# Reading a nanobody interface with a DUF1488 family protein

The target is a DUF1488 family protein: MIMFDGVIVAAEWFDEKRYGEYRGNGMTPQQAQAWVNAVELTEIFQGISLEKAKEFAYFIARLWDEAIKQNFPDEVTRASVVLEADLGEVFVTIGEFSD

The starting nanobody, numbered sequentially along its chain: EVQLLESGGGEVQPGGSLRLSCAASGFSSSIYELSWYRQAPGKQREWVSVIYPIDATSYAESVKGRFTISRDNAKNTLYLQMSSLRAEDTAVYYCAKRSRGFGSSYDYWGQGTLVTVKP

The two are predicted to dock like this:
């Protein structure tokens, strides 16, 4: 993970063009951070149970939190897990979707 | 299963209005970029409009001021309000969902709905 535009992004999956679309359409760096880093585990692993997707999401979030603390010790940003239980969707990101 | 189902196309006079709908199922519409594209006979599919997760919107220059994209998250439905329609707006209109897997391409598309603006 790296610092880009003053926010932490997942370097291996960072889509700079998509981030630029978010910024150009009125998102703050913090909003764009959360949306550009967001990965839906239930889309990647088709057929995964909701419970297994949740376990994996929390595991990834812990790993990301440890990496943030180690590489960016002054940053308060952390990973987040978002559950859309009605549709069985599980997301993990760096940052928070809400304002 | 992810599905997108367009409706609301039809024939209209120049200067007229139509409202297109795209019923989404199998995913939450509030979390993804959703777009309208169109394809006129013999032409490549072209981007028309997008709505972003925070409800920010963007439009192709050819439709700015005439078309409005919106969505109703409670109904999981995307809309395109078209007004001041012109002959060059005649096309099959498609809605599309952008991926949140490891790609950022549009990975699911509707079947399309035909809009015909009469000469």
């Amino acid at each position: 993970m790296i610092m880009f535009d003053g926010v932490i992004v997942a370097a291996e999956w960072f889509d700079e063009k998509r981030y630029g679309e978010y910024r150009g359409n009125g998102m703050t760096p913090q909003q764009a951070q959360a949306w550009v880093n967001a990965v839906e585990l239930t889309e990647i692993f088709q057929g995964i149970s909701l419970e297994k997707a949740k376990e994996f999401a929390y595991f990834i979030a812990r790993l990301w939190d440890e990496a943030i603390k180690q590489n960016f010790p002054d940053e308060v940003t952390r990973a987040s897990v978002v559950l859309e239980a009605d549709l069985g969707e599980v997301f993990v990101t760096i940052g928070e979707f809400s304002d | 299963e992810v599905q997108l189902l367009e409706s609301g196309g039809g024939e209209v006079q120049p200067g007229g209005s139509l409202r297109l709908s795209c019923a989404a199922s199998g995913f939450s519409s509030s979390i993804y970029e959703l777009s309208w594209y169109r394809q006129a006979p013999g032409k490549q599919r072209e981007w028309v409009s997008v709505i972003y997760p925070i409800d920010a919107t963007s439009y192709a220059e050819s439709v700015k001021g005439r078309f409005t994209i919106s969505r109703d998250n409670a109904k999981n439905t995307l809309y395109l309000q078209m007004s001041s329609l012109r002959a060059e707006d005649t096309a099959v209109y498609y809605c599309a969902k952008r991926s949140r897997g490891f790609g950022s391409s549009y990975d699911y598309w509707g079947q399309g709905t035909l809009v015909t603006v009469k000469p």

All structures and binding effects described here are computed predictions, not experimental measurements.

## CDR1 and CDR2 against the target's helices

Does Phe27Ile + Pro53Ile improve the nanobody's fit to the target?

Prediction: No, binding becomes far worse, and the start remains the running best.

In the start, Pro53 of CDR2 rests against the target's helical Trp35, while Phe27 of CDR1 only grazes target Leu87 and Glu89. The variant cannot be placed reliably, so it has no new contacts to read. Proline may supply both a compact surface and a restrained loop shape, but either mutation could be responsible.

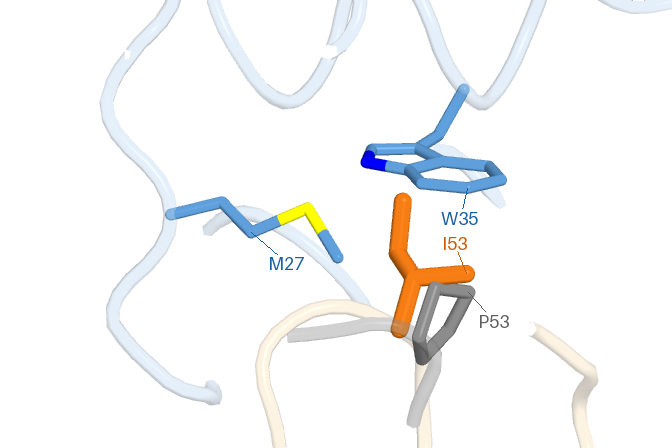
Pro53Ile laid onto the earlier pose near target Met27 and Trp35, with the old side chain gray, the new one orange and target residues blue. These views use one predicted model apiece and draw its polar contacts as dashes; the text goes by what most predictions agree on, which may be fewer bonds.

Would ordering Tyr52Asn + Thr57Ile give us a better binder?

Prediction: No, a much worse one.

In CDR2, Tyr52 hydrogen bonds to target Glu21 and lies along a helix, against Glu21, Tyr22 and Asn25. Binder Thr57 hardly reaches that asparagine. No convincing pose emerges for the variant. Asparagine at 52 is too short to cover the same surface as tyrosine, which is the likelier cause, though it is not tested alone.

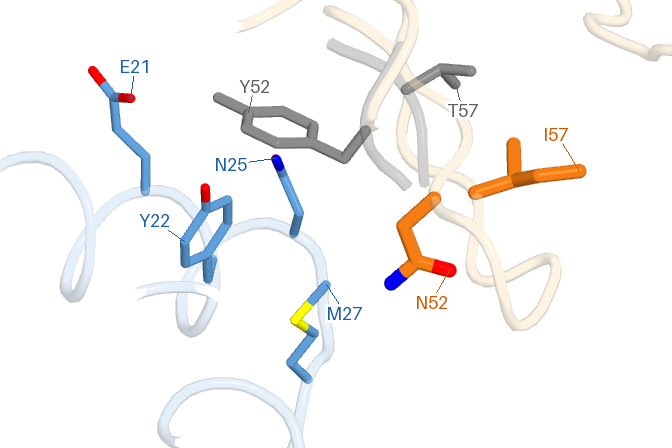
Tyr52Asn + Thr57Ile with target Glu21, Tyr22, Asn25 and Met27.

How does Glu33Asp + Ile54Leu affect recognition of the target?

Prediction: Recognition improves, and this variant becomes the running best.

Asp33 in CDR1 keeps the glutamate's salt bridge to target Arg18, its hydrogen bond and packing with Tyr22, and its nearness to the like-charged Glu21. Leu54 in CDR2 still meets target Met27 and now reaches Gln31 too. Binder Tyr32 switches its hydrogen bond from target Glu40 to Glu43. The shorter acid or the differently branched leucine may fit more snugly, but we cannot divide the credit.

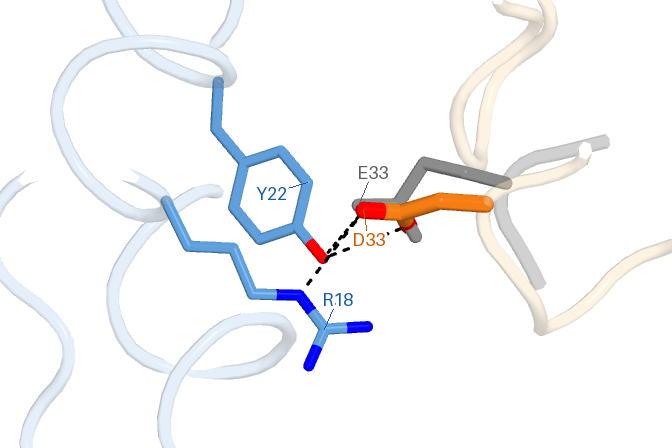
Glu33Asp with target Arg18 and Tyr22.

## The loops around the target's charged residues

Does Gly26His + Asp107Ser make the interface more complementary?

Prediction: No, binding is about the same, so neither mutation is kept.

Gly26 in CDR1 skims target Glu89, and Asp107 in CDR3 sits near the like-charged target Glu43. Neither replacement holds a steady contact, and binder Tyr32 returns from target Glu43 to Glu40. Removing a repulsion sounds useful, yet brings no net gain in this pair.

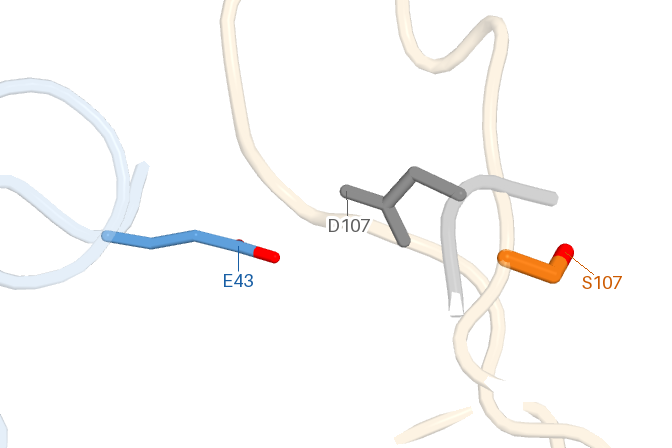
Asp107Ser with target Glu43.

Would Pro53Met + Ser104Lys be a better binder to order than the running best?

Prediction: No, it is a far worse binder.

Binder Pro53 nestles against target Met27 and Trp35, and Ser104 in CDR3 touches and hydrogen bonds to target Asp15. With both replaced, the nanobody finds no dependable pose. Lysine near an aspartate looks attractive, but may be too long for the space. Both variants that replace Pro53 fare badly, hinting that its ring matters, although each carries another mutation.

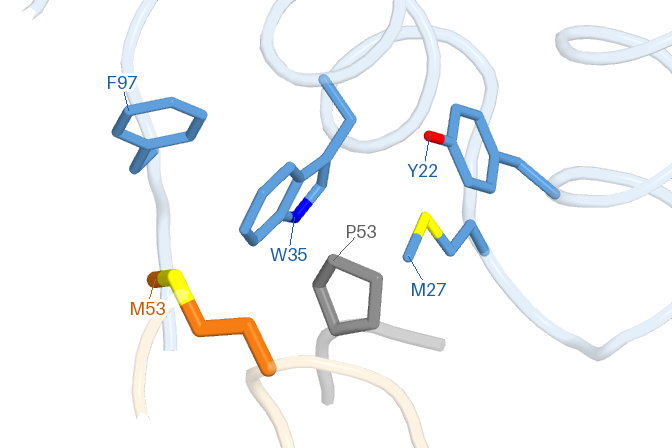
Pro53Met with target Tyr22, Met27, Trp35 and Phe97.

What happens to recognition with Arg98Glu + Gly101Pro?

Prediction: It suffers greatly, and the running best stands.

Arg98 in CDR3 forms a salt bridge with target Glu21 and lies against Arg18 despite their shared charge. Binder Gly101 brushes target Val39, Glu43 and Ile44. The variant's placement is too uncertain to interpret. Glutamate could turn attraction into repulsion, while proline could forbid a backbone shape that glycine allows.

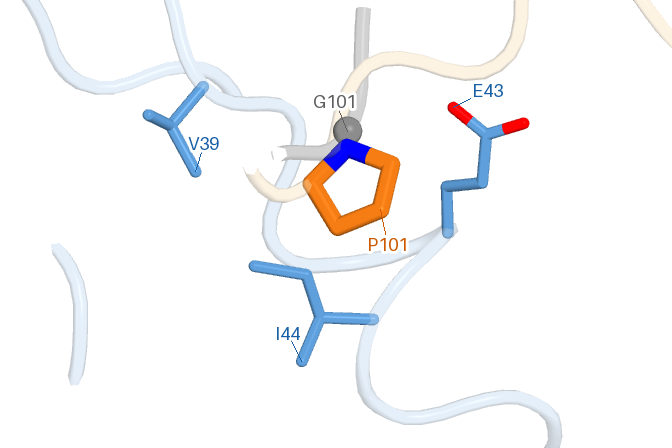
Gly101Pro with target Val39, Glu43 and Ile44.

Does Arg98Asp alone improve complementarity?

Prediction: No, binding worsens sharply.

Again there is no trustworthy pose, and now a single mutation is responsible. Aspartate cannot keep the arginine's salt bridge with target Glu21, and it puts negative charge near both that residue and target Asp15. Repulsion is a reasonable inference, and it fits the glutamate variant too.

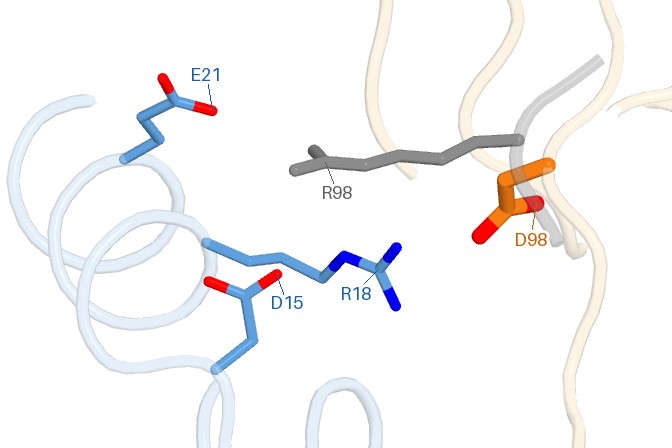
Arg98Asp with target Asp15, Arg18 and Glu21.

If we ordered Asp33Met, would we have a better binder?

Prediction: No, a worse one, so Asp33 stays.

Methionine cannot reproduce the aspartate's salt bridge to target Arg18 and is a poor hydrogen-bond partner for Tyr22. The nanobody adopts a different pose, with Met33 only glancing off target Glu84 and Leu87. Since both glutamate and aspartate support the original arrangement, an acid here probably helps orient the binder.

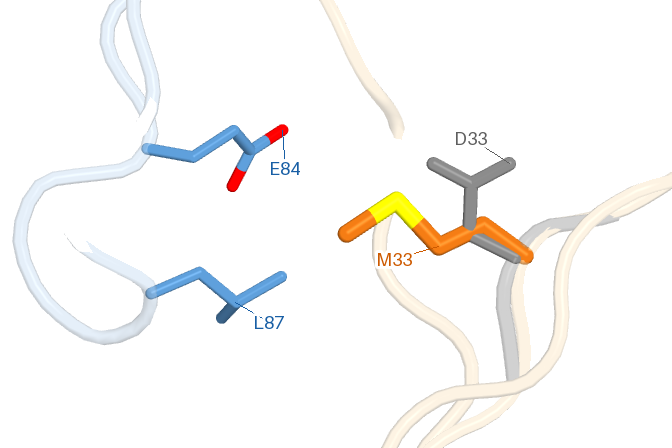
Asp33Met near target Glu84 and Leu87, with the old binder laid onto the new pose.

## Packing surfaces across the CDRs

How well does the nanobody recognise its target after Tyr32Ser + Phe102Val?

Prediction: Recognition looks essentially the same, and the pair is not carried forward.

In CDR1, Tyr32 gives up its hydrogen bond to target Glu43. In CDR3, Phe102 gives up its packing against target Trp13 and Ile44. Neither smaller replacement makes a lasting contact. However, binder Tyr108 now touches and hydrogen bonds to target Glu43, binder Arg100 reaches target Phe91, and binder Asp33 is no longer close to target Glu21. These adjustments may offset the losses.

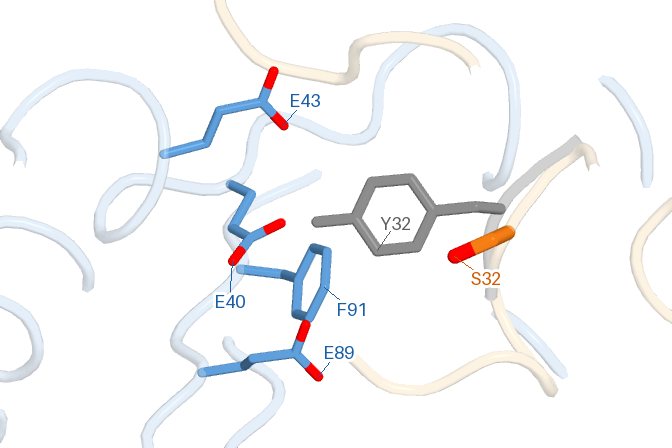
Tyr32Ser with target Glu40, Glu43, Glu89 and Phe91.

Does Leu54Val + Asp55Gly give CDR2 a closer match to the target?

Prediction: No, binding worsens.

Val54 keeps the leucine's contact with target Met27 but loses Gln31. Binder position 55 has no steady partner before or after, and binder Tyr32 trades target Glu43 for Glu40. Valine's shorter reach could explain the decline, as could extra loop flexibility from glycine.

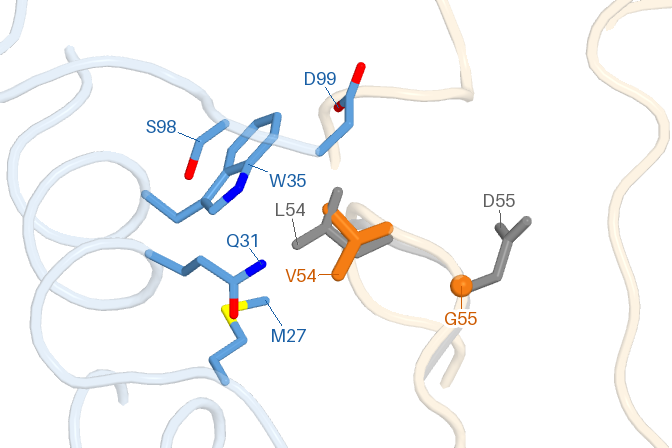
Leu54Val + Asp55Gly with target Met27, Gln31, Trp35, Ser98 and Asp99.

Would ordering Arg100His improve on what we have?

Prediction: No, it gives an equivalent binder, and Arg100 is retained.

Arg100 in CDR3 hydrogen bonds to target Tyr22 and the Trp35 backbone, lies against Trp35 and Ala38, and uses its own backbone to bond with Glu40 and Glu43. Histidine loses those bonds but keeps the packing, adds target Phe91 and avoids the like charge of target Arg18. Nearby, binder Gly101 gains a backbone bond to target Ala38. Binder Tyr32 and Ser99 release target Glu43, with the tyrosine bonding to Glu40 and Glu89 instead. A different network apparently serves about as well.

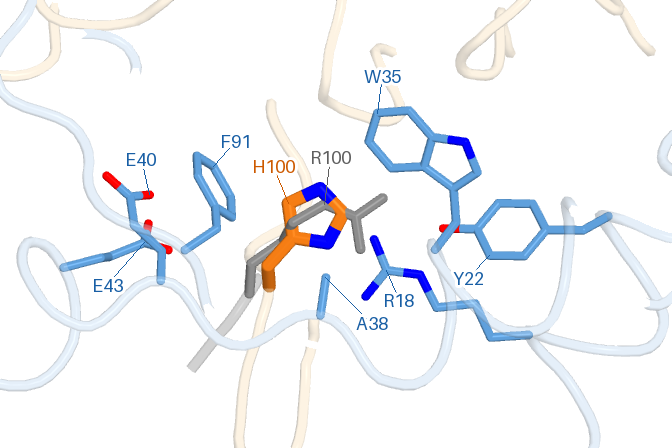
Arg100His with target Arg18, Tyr22, Trp35, Ala38, Glu40, Glu43 and Phe91.

What does Ala56Gly do to recognition?

Prediction: Recognition improves, making this the running best.

Ala56 in CDR2 leans on target Asn25, whereas glycine scarcely meets it. Elsewhere, binder Arg100 gains packing with target Phe91, and binder Tyr32 loses its bond to target Glu43. These contacts do not readily explain the gain. Perhaps glycine lets the loop settle into a less strained shape.

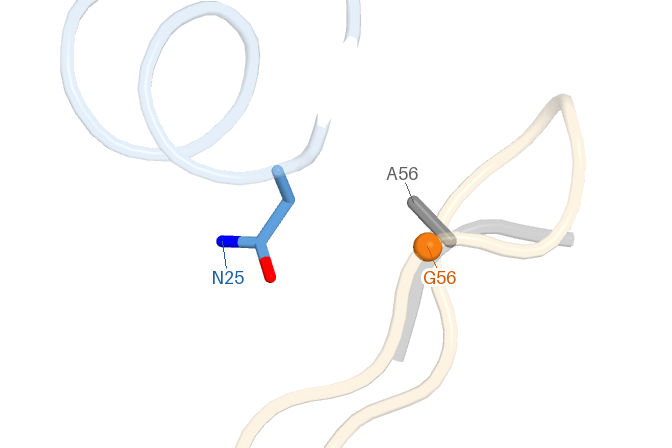
Ala56Gly with target Asn25.

## CDR1 and CDR3 beside the target's strands and helices

Does Ile31Leu + Arg98Gln improve complementarity at the interface?

Prediction: Yes, binding improves, and both mutations join the running best.

Leu31 in CDR1 keeps the isoleucine's packing against target Trp35 and Phe91 and adds the strand residue Glu84. Binder Ser28 gains a hydrogen bond to that glutamate, while binder Tyr32 and Arg100 pick up packing with target Glu89 and Ala38, respectively.

Gln98 still lies against target Arg18, now without charge repulsion, but forfeits the salt bridges that arginine makes here with target Asp15 and Glu21. Binder Ser99 also loses its bond to target Glu43, and binder Ser104 lets go of Asp15. Neither mutation can claim the gain alone, but position 98 evidently need not be positive. The trouble with acids there probably lies in their negative charge.

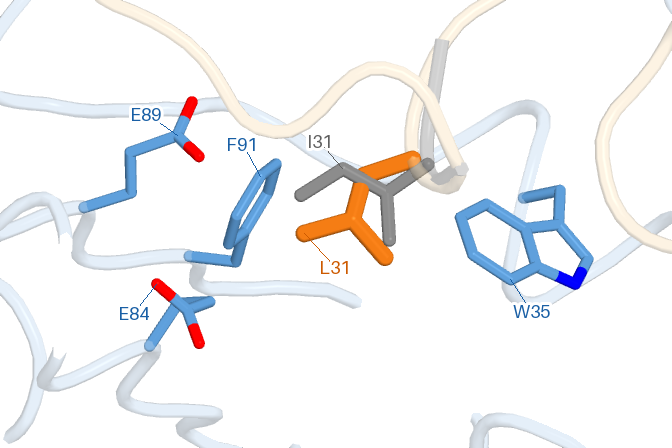
Ile31Leu with target Trp35, Glu84, Glu89 and Phe91.

Would Arg100Ser + Phe102Val give us a better binder than we have now?

Prediction: No, a far worse one.

Of the arginine's network, Ser100 retains only the backbone bond to target Glu43. In the running best, Phe102 sits among target Trp13, Val39, Leu41, Ile44 and Trp64, whereas valine merely grazes Trp13. Binder Ser28 and Ser99 also lose bonds to target Glu84 and Arg18, respectively, though other bonds form.

Phe102Val is tolerated alongside Tyr32Ser in an earlier design, and histidine can stand in at 100. The damage may therefore come from serine's small size, from shrinking both side chains together, or from Phe102 now being more deeply engaged.

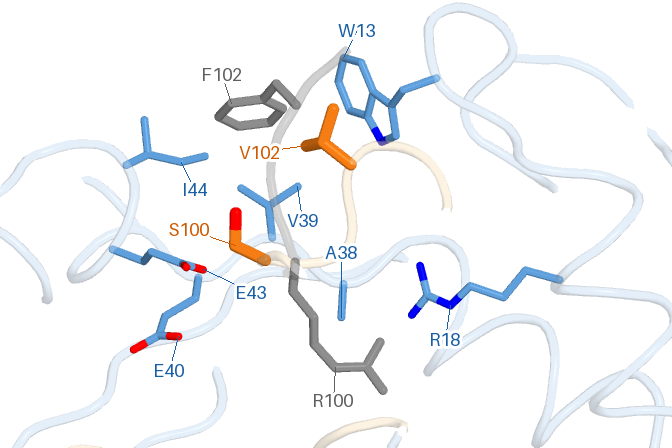
Arg100Ser + Phe102Val with target Trp13, Arg18, Ala38, Val39, Glu40, Glu43 and Ile44.

How does recognition respond to Phe27Met + Ser99Trp?

Prediction: It suffers badly, and the pair is left behind.

Met27, like the phenylalanine, only skims target Leu87 and Glu89. In CDR3, Trp99 exchanges the serine's backbone bond to target Arg18 for packing against Ala38 and Phe91. Target Arg18 now meets binder Arg100 and loses its salt bridge with binder Asp33, while binder Ser28 loses hydrogen bonds to target Glu84 and Glu89. The bulky indole may win its contacts by displacing better ones, although its effect is not isolated.

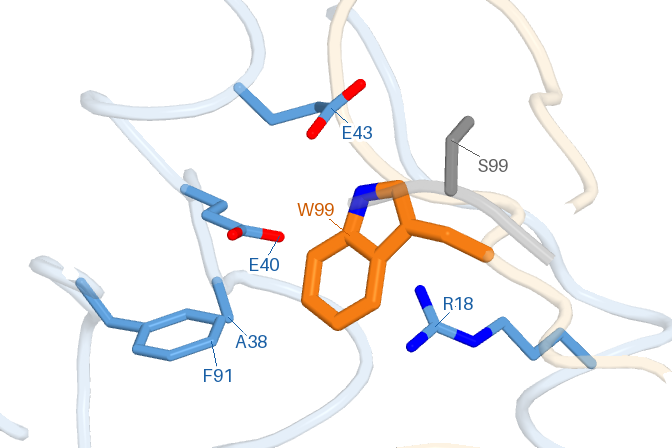
Ser99Trp with target Arg18, Ala38, Glu40, Glu43 and Phe91.

Does Leu34Met improve the fit to the target?

Prediction: No, binding is essentially unchanged, and Leu34 stays.

Neither side chain at this CDR1 position holds a contact with the target. Binder Ser28 loses its hydrogen bond to target Glu84 with little consequence, suggesting that this bond alone contributes little.

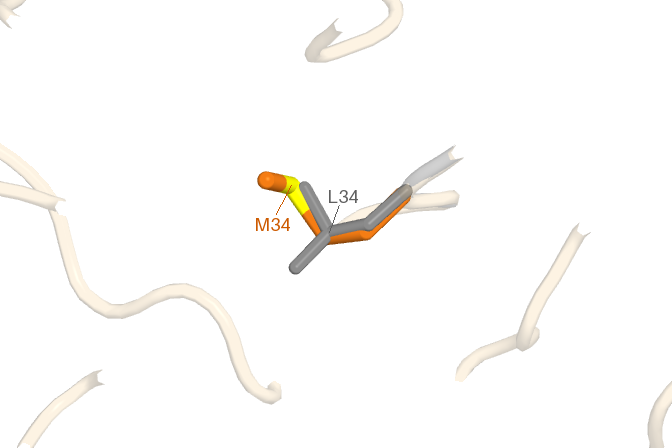
Leu34Met, with no target residue close enough to be drawn.

## The whole interface

The best design overall carries Ile31Leu + Glu33Asp + Ile54Leu + Ala56Gly + Arg98Gln. It is predicted to bind far better than the start, and its interface is modelled with confidence.

Its sequence is: EVQLLESGGGEVQPGGSLRLSCAASGFSSSLYDLSWYRQAPGKQREWVSVIYPLDGTSYAESVKGRFTISRDNAKNTLYLQMSSLRAEDTAVYYCAKQSRGFGSSYDYWGQGTLVTVKP

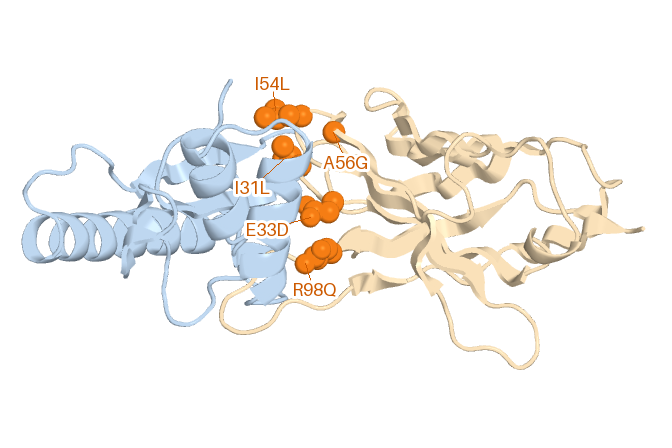
The whole final complex, with the target pale blue, the binder pale orange and the side chains that differ from the start as orange spheres.

So what does this target want from a binder? In CDR1, the predictions favor an acid at 33 facing target Arg18 and Tyr22, and an aliphatic side chain at 31 against target Trp35 and Phe91. In CDR2, they favor aromatic Tyr52 along the helix, compact Pro53 at target Trp35, leucine at 54 spanning target Met27 and Gln31, and glycine at 56.

In CDR3, the favored design has neutral glutamine at 98, a small residue at 99, and a side chain at 100 large enough to cover target Trp35, as arginine and histidine both do. Its Lys97, never varied, pairs with target Glu43, and its Phe102 fills the hydrophobic patch around target Trp13.

The predictions argue most directly against an acid at 98 or a hydrophobic replacement for the acid at 33. With less certainty, because the mutations come in pairs, they also discourage replacing Tyr52 or Pro53, shortening Leu54, adding bulk at 99, and shrinking 100 and 102 together.